User: The target is an Smr domain-containing protein from Eubacteriales: MINTTLRMIFTEDEIHRLTITEYKNKKAHIIVDVHGMKCSQVRRFINNIINSVRTAFQLMIIHGYNHGTAIKEMLADNFNNSNIIEKYQDAINYGITHILVG
The starting antibody Fv, numbered sequentially along each chain, is: VH: EVQLVQSGAEVKKPGASVKVSCKASGYFDPFDTMHWVRQAPGQGLEWIGYIIPVVNYPTYRRKFQGRVTMTADTSTSTVYMELSSLRSEDTAVYYCAREYVFDWLSGFAYWGQGTLVTVSS VL: DVQVTQSPSSLSASVGDRVTITCRSSQSLLYYGDRNLLSWYLHKPGKAPQLLIYEASKRDSGVPDRFSGSGSGTDFTLTISSLQPEDFATYYCQQLAHQPITFGQGTKVEIK

The predicted pose of the binder on its target:
């Protein structure tokens, strides 16, 4: 369901960045790897995921931190979407941001 | 029911490497994290790092950075921890332990049986 | 590294006793969603650790009601309301709010 929806709007290169698991009795989980993308690309990509998925899900964004923190900082400070319930940095992995989507 | 089964005890000389495996049987969510923790004789528990198996994405405690490599083989539900340049102080029981990725940071509910690694001259 | 320090380091007790173990963190363990990322484990020689309490106060599945956790921020307590023969072990607290994940030094609960 989610995979089919996202394949309709993303390129194969973008789809390869996604790992999607749907469950019978809990929210779907999406892992997205945005290494090597610019902040503007990440903003568009993540917004498109959030706006296209019609059900609540949890999003894990793997962005790294060793070669700069621009994506981390943009997601923390300069990224908003009306469907976001919570947004926070992973407590132990500085290269991961979590978003709970409603 | 989840079980984590680790490879058998190892005896190594200083400077060698050891690779410990941890195989999940029963249900295994590919998004769950797998942690590695060790306990040296007479010491407490020491966290080494973790891996997200589905994306083969590891994170290591700084003191082990450069000596530890964690990998996953999702086709066999197995994760590996390799520790190189072994020293006598690396003698310990090594545990794999599972944490749920999206229920993350809820503690380690499942543990392997432990693997004794002995480093001696 | 965030230190978590347990008190006492050891204690002697009898079956039926109420046991209290404290864990103090050098930094707050409060995380998003008002979660206190502090866990408690029971550990017996030759066995893997067993999770008792997560998020300061939540019992893991199958853990008896005699185990309870409380506290927030930097100060946490594990209480065993009526000690049973199987409860003689070493207990560890663990913080998961700061990298690296760290464990307390342990509290050995021995039979009197």
């Amino acid at each position: 369901m989610i995979n089919t929806t996202l394949r309709m709007i993303f390129t194969e290169d973008e789809i390869h960045r996604l790992t999607i698991t749907e469950y019978k009795n809990k929210k779907a989980h999406i892992i997205v790897d945005v290494h090597g993308m610019k902040c503007s690309q990440v903003r568009r990509f993540i917004n498109n995921i959030i706006n296209s998925v019609r059900t609540a899900f949890q999003l894990m964004i793997i962005h790294g931190y060793n070669h700069g923190t621009a994506i981390k900082e943009m997601l923390a400070d300069n990224f908003n979407n009306s469907n976001i319930i919570e947004k926070y940095q992973d407590a132990i992995n500085y290269g991961i941001t979590h978003i709970l989507v409603g | 029911e989840v079980q984590l089964v680790q490879s058998g005890a190892e005896v190594k000389k200083p400077g060698a490497s050891v690779k410990v495996s941890c195989k999940a049987s029963g249900y295994f969510d590919p998004f769950d994290t797998m942690h590695w923790v060790r306990q040296a004789p007479g010491q407490g528990l020491e966290w080494i790092g973790y891996i997200i198996p589905v994306v083969n994405y590891p994170t290591y405690r700084r003191k082990f950075q450069g000596r530890v490599t964690m990998t996953a083989d999702t086709s066999t539900s197995t994760v590996y921890m390799e520790l190189s340049s072994l020293r006598s102080e690396d003698t310990a029981v090594y545990y794999c332990a599972r944490e749920y990725v999206f229920d993350w940071l809820s503690g380690f509910a499942y543990w392997g049986q432990g693997t004794l690694v002995t480093v001696s001259s | 590294d965030v230190q978590v320090t347990q008190s006492p380091s050891s204690l002697s007790a009898s079956v039926g006793d109420r046991v209290t173990i404290t864990c103090r963190s050098s930094q707050s363990l409060l995380y998003y969603g008002d979660r206190n990322l502090l866990s408690w484990y029971l550990h017996k020689p030759g066995k893997a650790p067993q999770l008792l309490i997560y998020e300061a106060s939540k019992r893991d599945s199958g853990v008896p009601d005699r185990f309870s956790g409380s506290g927030s921020g930097t100060d946490f307590t594990l209480t065993i309301s009526s000690l049973q023969p199987e409860d003689f072990a070493t207990y560890y607290c663990q913080q998961l709010a700061h990298q690296p994940i760290t464990f307390g030094q342990g509290t050995k609960v021995e039979i009197k």
How does it sit?

Advisor: All structures and outcomes here come from computation, not measurement. VH Phe31, Tyr57 and Phe102 cover target strands bearing Ile31, Met60 and Ile62. VH Tyr50 and Thr59 hydrogen-bond to Asn93 in a target loop, while VL Tyr31, Gln99 and Ile101 lie along the target's Tyr88 to Ile92 stretch.

User: VL Tyr32 rests on target Tyr88, and VL Ala97 grazes target Ala91. Does VL Y32H + A97N make the association less stable?

Advisor: No, predicted association becomes more stable, and this mutant becomes the working design. VL His32 keeps target Tyr88 and hydrogen-bonds to target Glu86, while VL Asn97 remains peripheral. The added bond may help, but neither edit is tested alone.

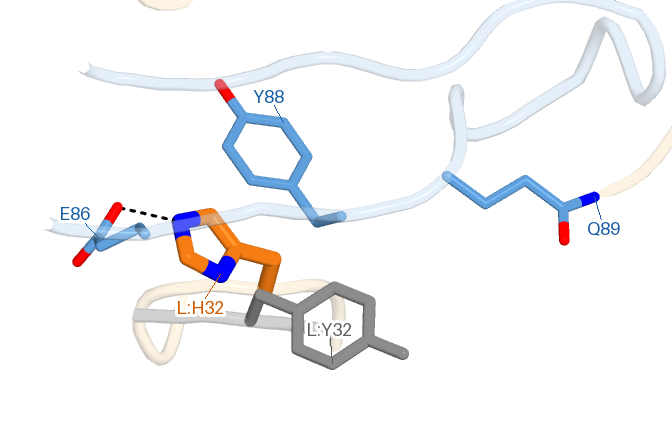
VL Y32H is shown near target Glu86, Tyr88 and Gln89, with the old side chain gray, the new orange and target residues blue. Each close-up shows one of several predicted models, with close polar atoms joined by dashes; the text follows the consensus of the predictions, so the two can differ.

User: VH Trp104 and Leu105 have no steady target contact in this design. Is binding preserved, improved or reduced following VH W104R + L105P?

Advisor: Predicted binding is preserved, and the working design stays. Neither replacement engages the target, which probably explains the tolerance.

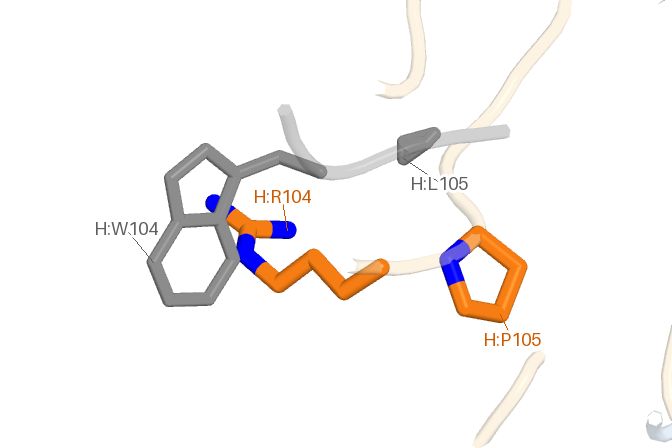
VH W104R + L105P is shown, with no target residue close enough to draw.

User: VH Phe102 lies against target Tyr23 and Lys26, and VL Ile101 against target Ile92. How does VH F102Y + VL I101R alter recognition?

Advisor: Predicted recognition worsens greatly. The mutant cannot be placed reliably, so contacts offer no explanation, though arginine may suit a hydrophobic neighbour poorly.

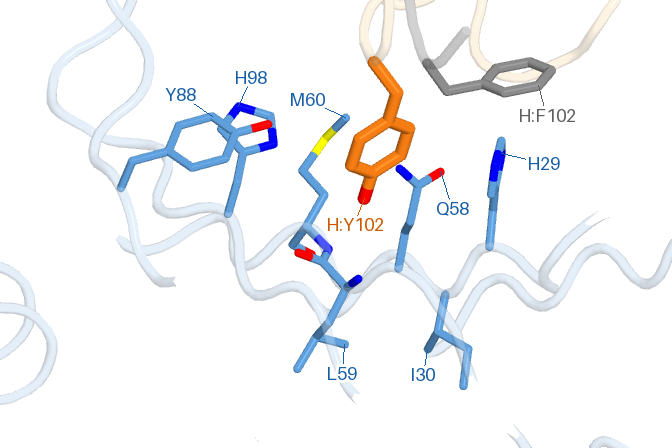
VH F102Y is shown near target His29, Gln58 and Met60.

User: VL Leu96 skims target Ala91 and Ile92. Changing that phenylalanine again, is VH F102E + VL L96W better, worse or equivalent?

Advisor: It is a worse predicted binder. VH Glu102 makes no lasting contact, and VL Trp96 still only skims the loop. Lost aromatic packing is a plausible cause.

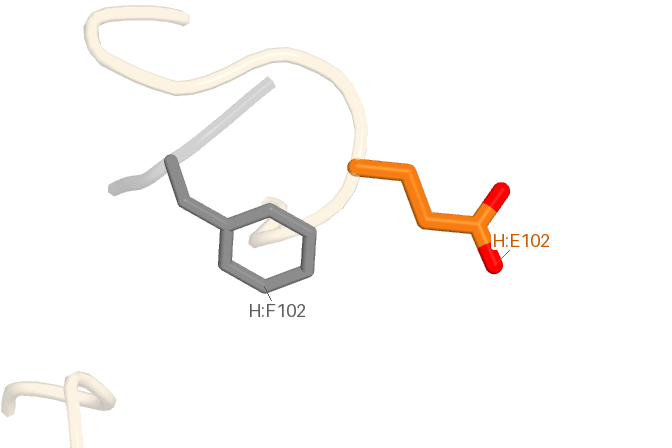
VH F102E is shown with the old binder overlaid on the new pose and no target residue close enough to draw.

User: VH Ile52 lightly touches target Ile31, Met60 and Ile96, and VL Leu96 still borders the loop. Does VH I52V + VL L96R destabilise the association?

Advisor: Yes, modelled association becomes less stable. VL Arg96 meets target Ile92, but VH Val52 loses touch. Shortening one hydrophobic side chain or placing charge beside another could be responsible.

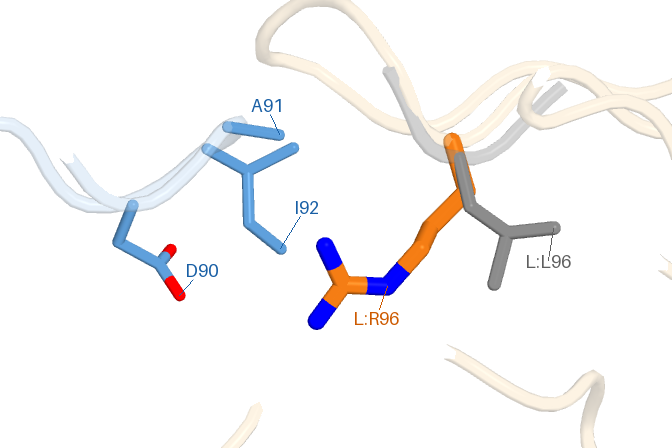
VL L96R is shown near target Asp90, Ala91 and Ile92.

User: VH Leu105 and VL Gly33 lack steady contacts, while VL Gln99 leans on target Ile92. What happens to binding following VH L105P + VL G33R + VL Q99N?

Advisor: Predicted binding improves, making this the working design. VL Arg33 forms a salt bridge with target Glu86. VL Asn99 contacts target Ile92 and Tyr94 and hydrogen-bonds to the former's backbone. The shorter amide may fit this loop better, though its contribution is not isolated.

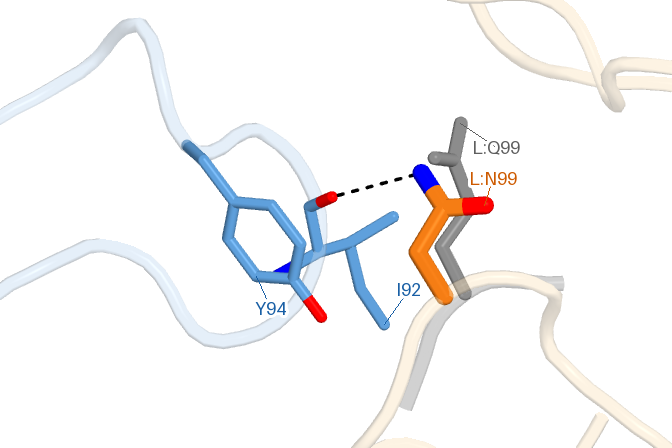
VL Q99N is shown near target Ile92 and Tyr94.

User: VL Tyr31 rests on target Tyr88 and bonds to the target backbone at Gln89 and Ala91. VL His98 brushes the same loop. How does VL Y31Q + H98I alter recognition?

Advisor: Computed recognition worsens. VL Gln31 scarcely reaches target Ala91, and VL Ile98 stays marginal. Glutamine probably cannot replace a ring that both packs and positions a hydroxyl.

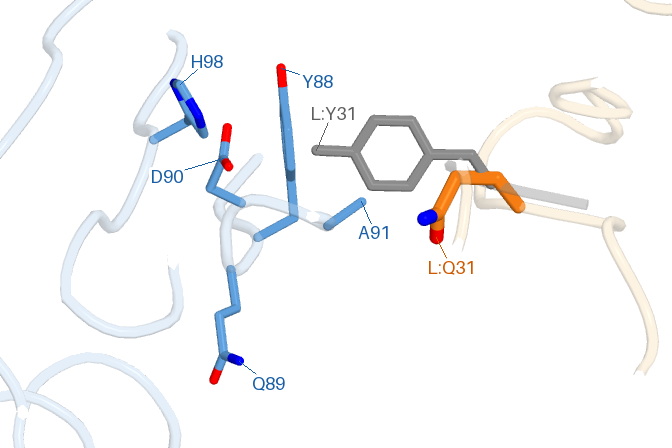
VL Y31Q is shown near target Tyr88, Gln89 and Ala91.

User: VH Asp103 grazes target Gln58 and Tyr88, and VL Asn99 holds the target's Ile92 backbone. Evaluate VH D103S + VL N99L.

Advisor: It is a far worse predicted binder. VH Ser103 has no steady contact. VL Leu99 still touches target Ile92, but its side chain cannot hydrogen-bond, which may account for much of the drop.

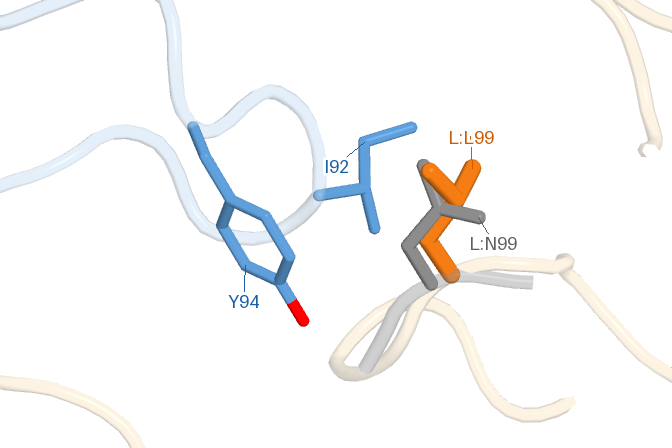
VL N99L is shown near target Ile92 and Tyr94.

User: VH Ile52 now rests on target Met60, and VL Asn99 has that backbone bond. Does VH I52W + VL N99K make the association less stable?

Advisor: Yes, it is expected to be much less stable. VH Trp52 spreads across target Ile31, Met60, Ile62 and Ile96, but VL Lys99 loses the bond and target Tyr94. That loss, or crowding by tryptophan, may outweigh the extra packing.

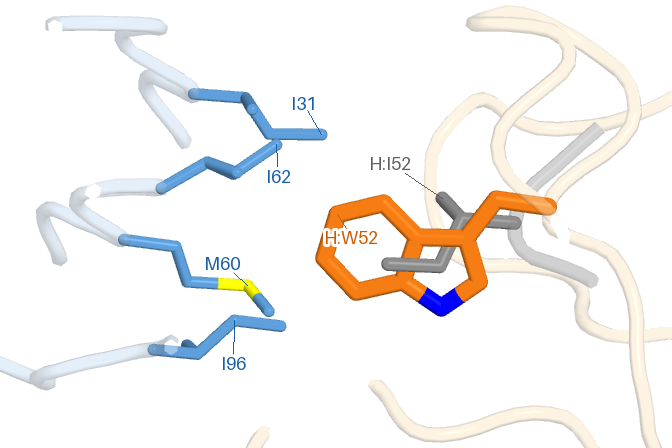
VH I52W is shown near target Ile31, Met60, Ile62 and Ile96.

User: VH Asp29 hydrogen-bonds to target Tyr23 and pairs with target Lys26. VH Tyr57 covers target His35, Ile62 and Ile96. Is binding preserved, improved or reduced following VH D29L + Y57T?

Advisor: Predicted binding is greatly reduced. Neither replacement keeps steady contact, probably because leucine lacks the polar group and threonine the reach.

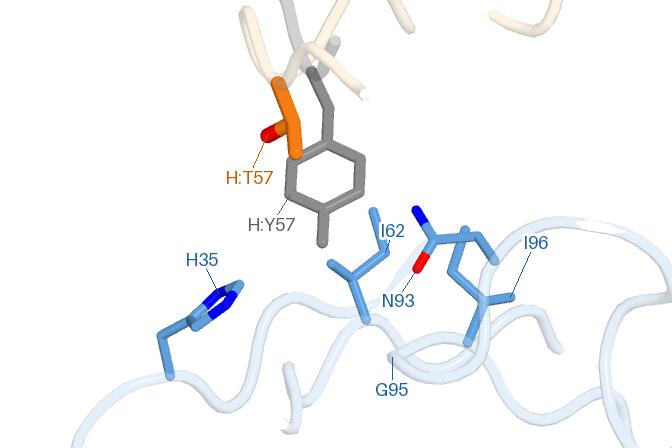
VH Y57T is shown near target His35, Ile62 and Ile96.

User: VH Val54 touches target Thr19, and VL His32 engages target Glu86 and Tyr88. How does VH V54T + VL H32I alter recognition?

Advisor: Modelled recognition is essentially unchanged, so the working design stays. VH Thr54 brushes target Ile31. VL Ile32 keeps target Tyr88 without bonding to Glu86, suggesting that bond is dispensable here.

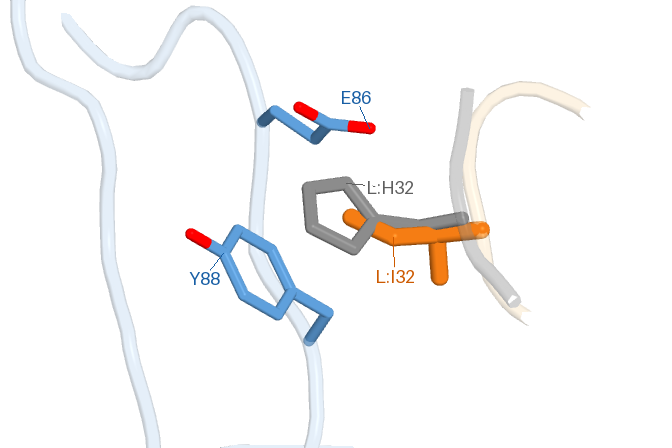
VL H32I is shown near target Glu86 and Tyr88.

User: VH Phe31 spans target Thr19, Thr21, His29 and Ile31, while VH Asp32 has no steady partner. Evaluate VH F31N + D32Y.

Advisor: It is a better predicted binder and becomes the working design. VH Asn31 retains target His29 and hydrogen-bonds to target Thr21 and Tyr23. A smaller residue may suit this partly polar patch, although VH Tyr32, without steady contact, could act indirectly.

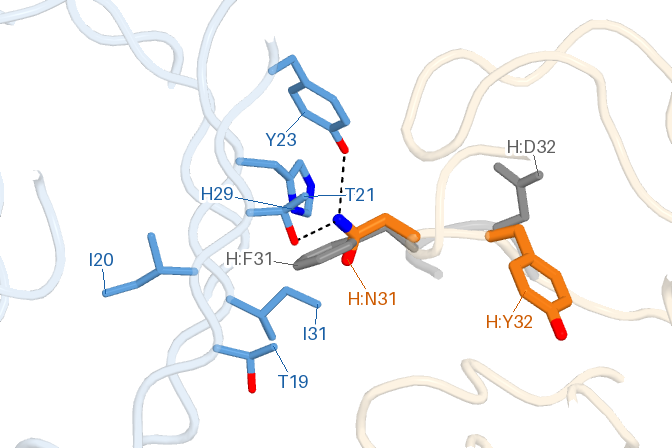
VH F31N + D32Y is shown near target Thr21, Tyr23 and His29.

User: VL Arg33 pairs with target Glu86, and VL Leu96 skims target Ala91 and Ile92. Does VL R33G + L96M destabilise the association?

Advisor: No, predicted stability is about the same, and the working design stays. VL Met96 sits much as leucine does. The salt bridge disappears, so it probably contributes little.

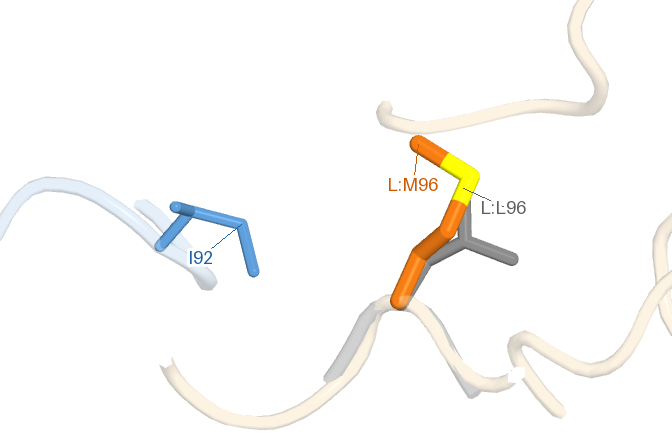
VL L96M is shown near target Ile92.

User: VH Asn31 bonds to target Thr21 and Tyr23, and VH Tyr50 engages target Ile92 and Asn93. What happens to binding following VH N31L + Y50R?

Advisor: Predicted binding improves, giving a new working design. VH Leu31 lies against target Thr21 and His29. VH Arg50 keeps target Ile92 and forms a salt bridge with target Asp90, while VH Tyr57 now bonds to target Asn93. The charge pair may help, and hydrogen bonds from VH position 31 appear optional.

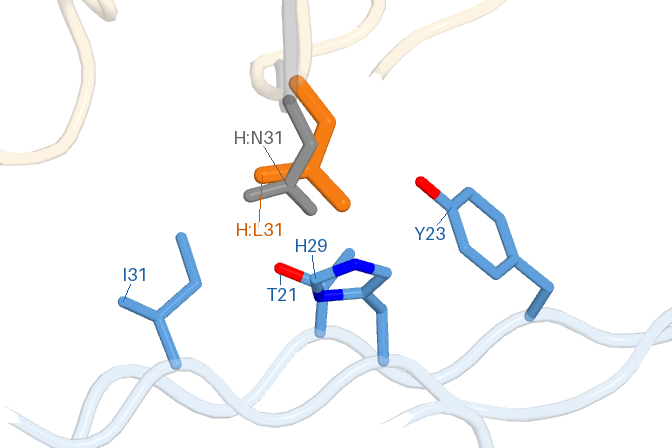
VH N31L is shown near target Thr21, Tyr23, His29 and Ile31.

User: VH Leu31 has those contacts, and VH Phe102 now covers target His29, Ile31 and Met60. How does VH L31K + F102N alter recognition?

Advisor: Computed recognition worsens. VH Lys31 bonds to target Tyr23, but VH Asn102 disengages, and VH Asp103 loses a bond to target His29. Removing the ring again seems costly.

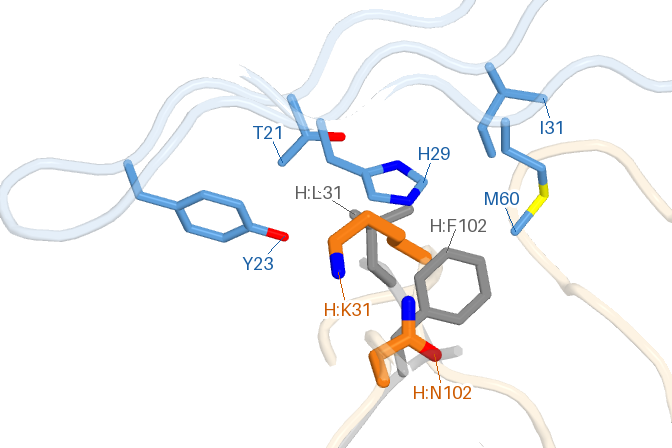
VH L31K + F102N is shown near target Tyr23, His29, Ile31 and Met60.

User: VH Val55 touches target Thr19 and Ile31, and VH Tyr57 engages target Ile62, Asn93 and Ile96. Evaluate VH V55T + Y57N.

Advisor: It is a far worse predicted binder. VH Thr55 shifts to target Ile62, and VH Asn57 only grazes the tyrosine's partners. Small polar residues probably cover these hydrophobic strands poorly.

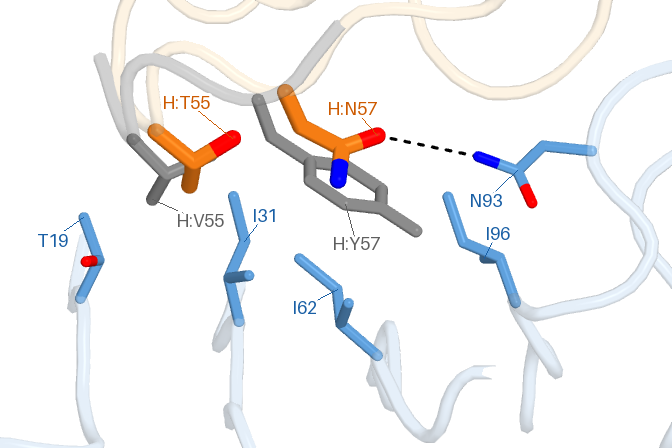
VH V55T + Y57N is shown near target Thr19, Ile31, Ile62, Asn93 and Ile96.

User: Which design is best overall?

Advisor: The last working design carries VH F31L + D32Y + Y50R + L105P and VL Y32H + G33R + A97N + Q99N. It has a confidently modelled interface and is predicted to bind far better than the start: VH: EVQLVQSGAEVKKPGASVKVSCKASGYFDPLYTMHWVRQAPGQGLEWIGRIIPVVNYPTYRRKFQGRVTMTADTSTSTVYMELSSLRSEDTAVYYCAREYVFDWPSGFAYWGQGTLVTVSS VL: DVQVTQSPSSLSASVGDRVTITCRSSQSLLYHRDRNLLSWYLHKPGKAPQLLIYEASKRDSGVPDRFSGSGSGTDFTLTISSLQPEDFATYYCQQLNHNPITFGQGTKVEIK

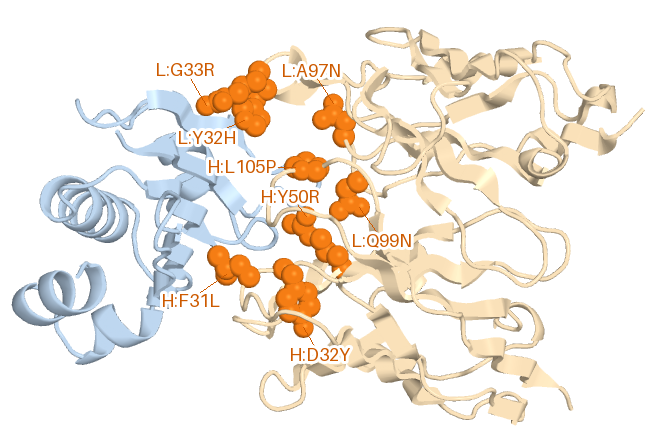
The final complex is shown with the target pale blue, the binder pale orange and changed side chains as orange spheres.

User: What does this target want from a binder?

Advisor: The predictions favor hydrophobic cover on the strands and well-placed polar groups along the loop, though the grouped edits leave individual roles inferred. On the strands, that means VH Tyr57 over target Ile62 and Ile96, VH Phe102 near target Met60, and aliphatic residues at VH 31, 52 and 55, with VH Asp29 bonding to target Tyr23 nearby. At the loop, they favor VL Tyr31 and Asn99 bonding to the backbone, VL Ile101 against target Ile92, and VH Arg50 opposite target Asp90. Bonds to target Glu86 seem optional. The predictions argue against nonaromatic polar replacements at VH 57, VH 102 or VL 31, and against giving up the short amide at VL 99.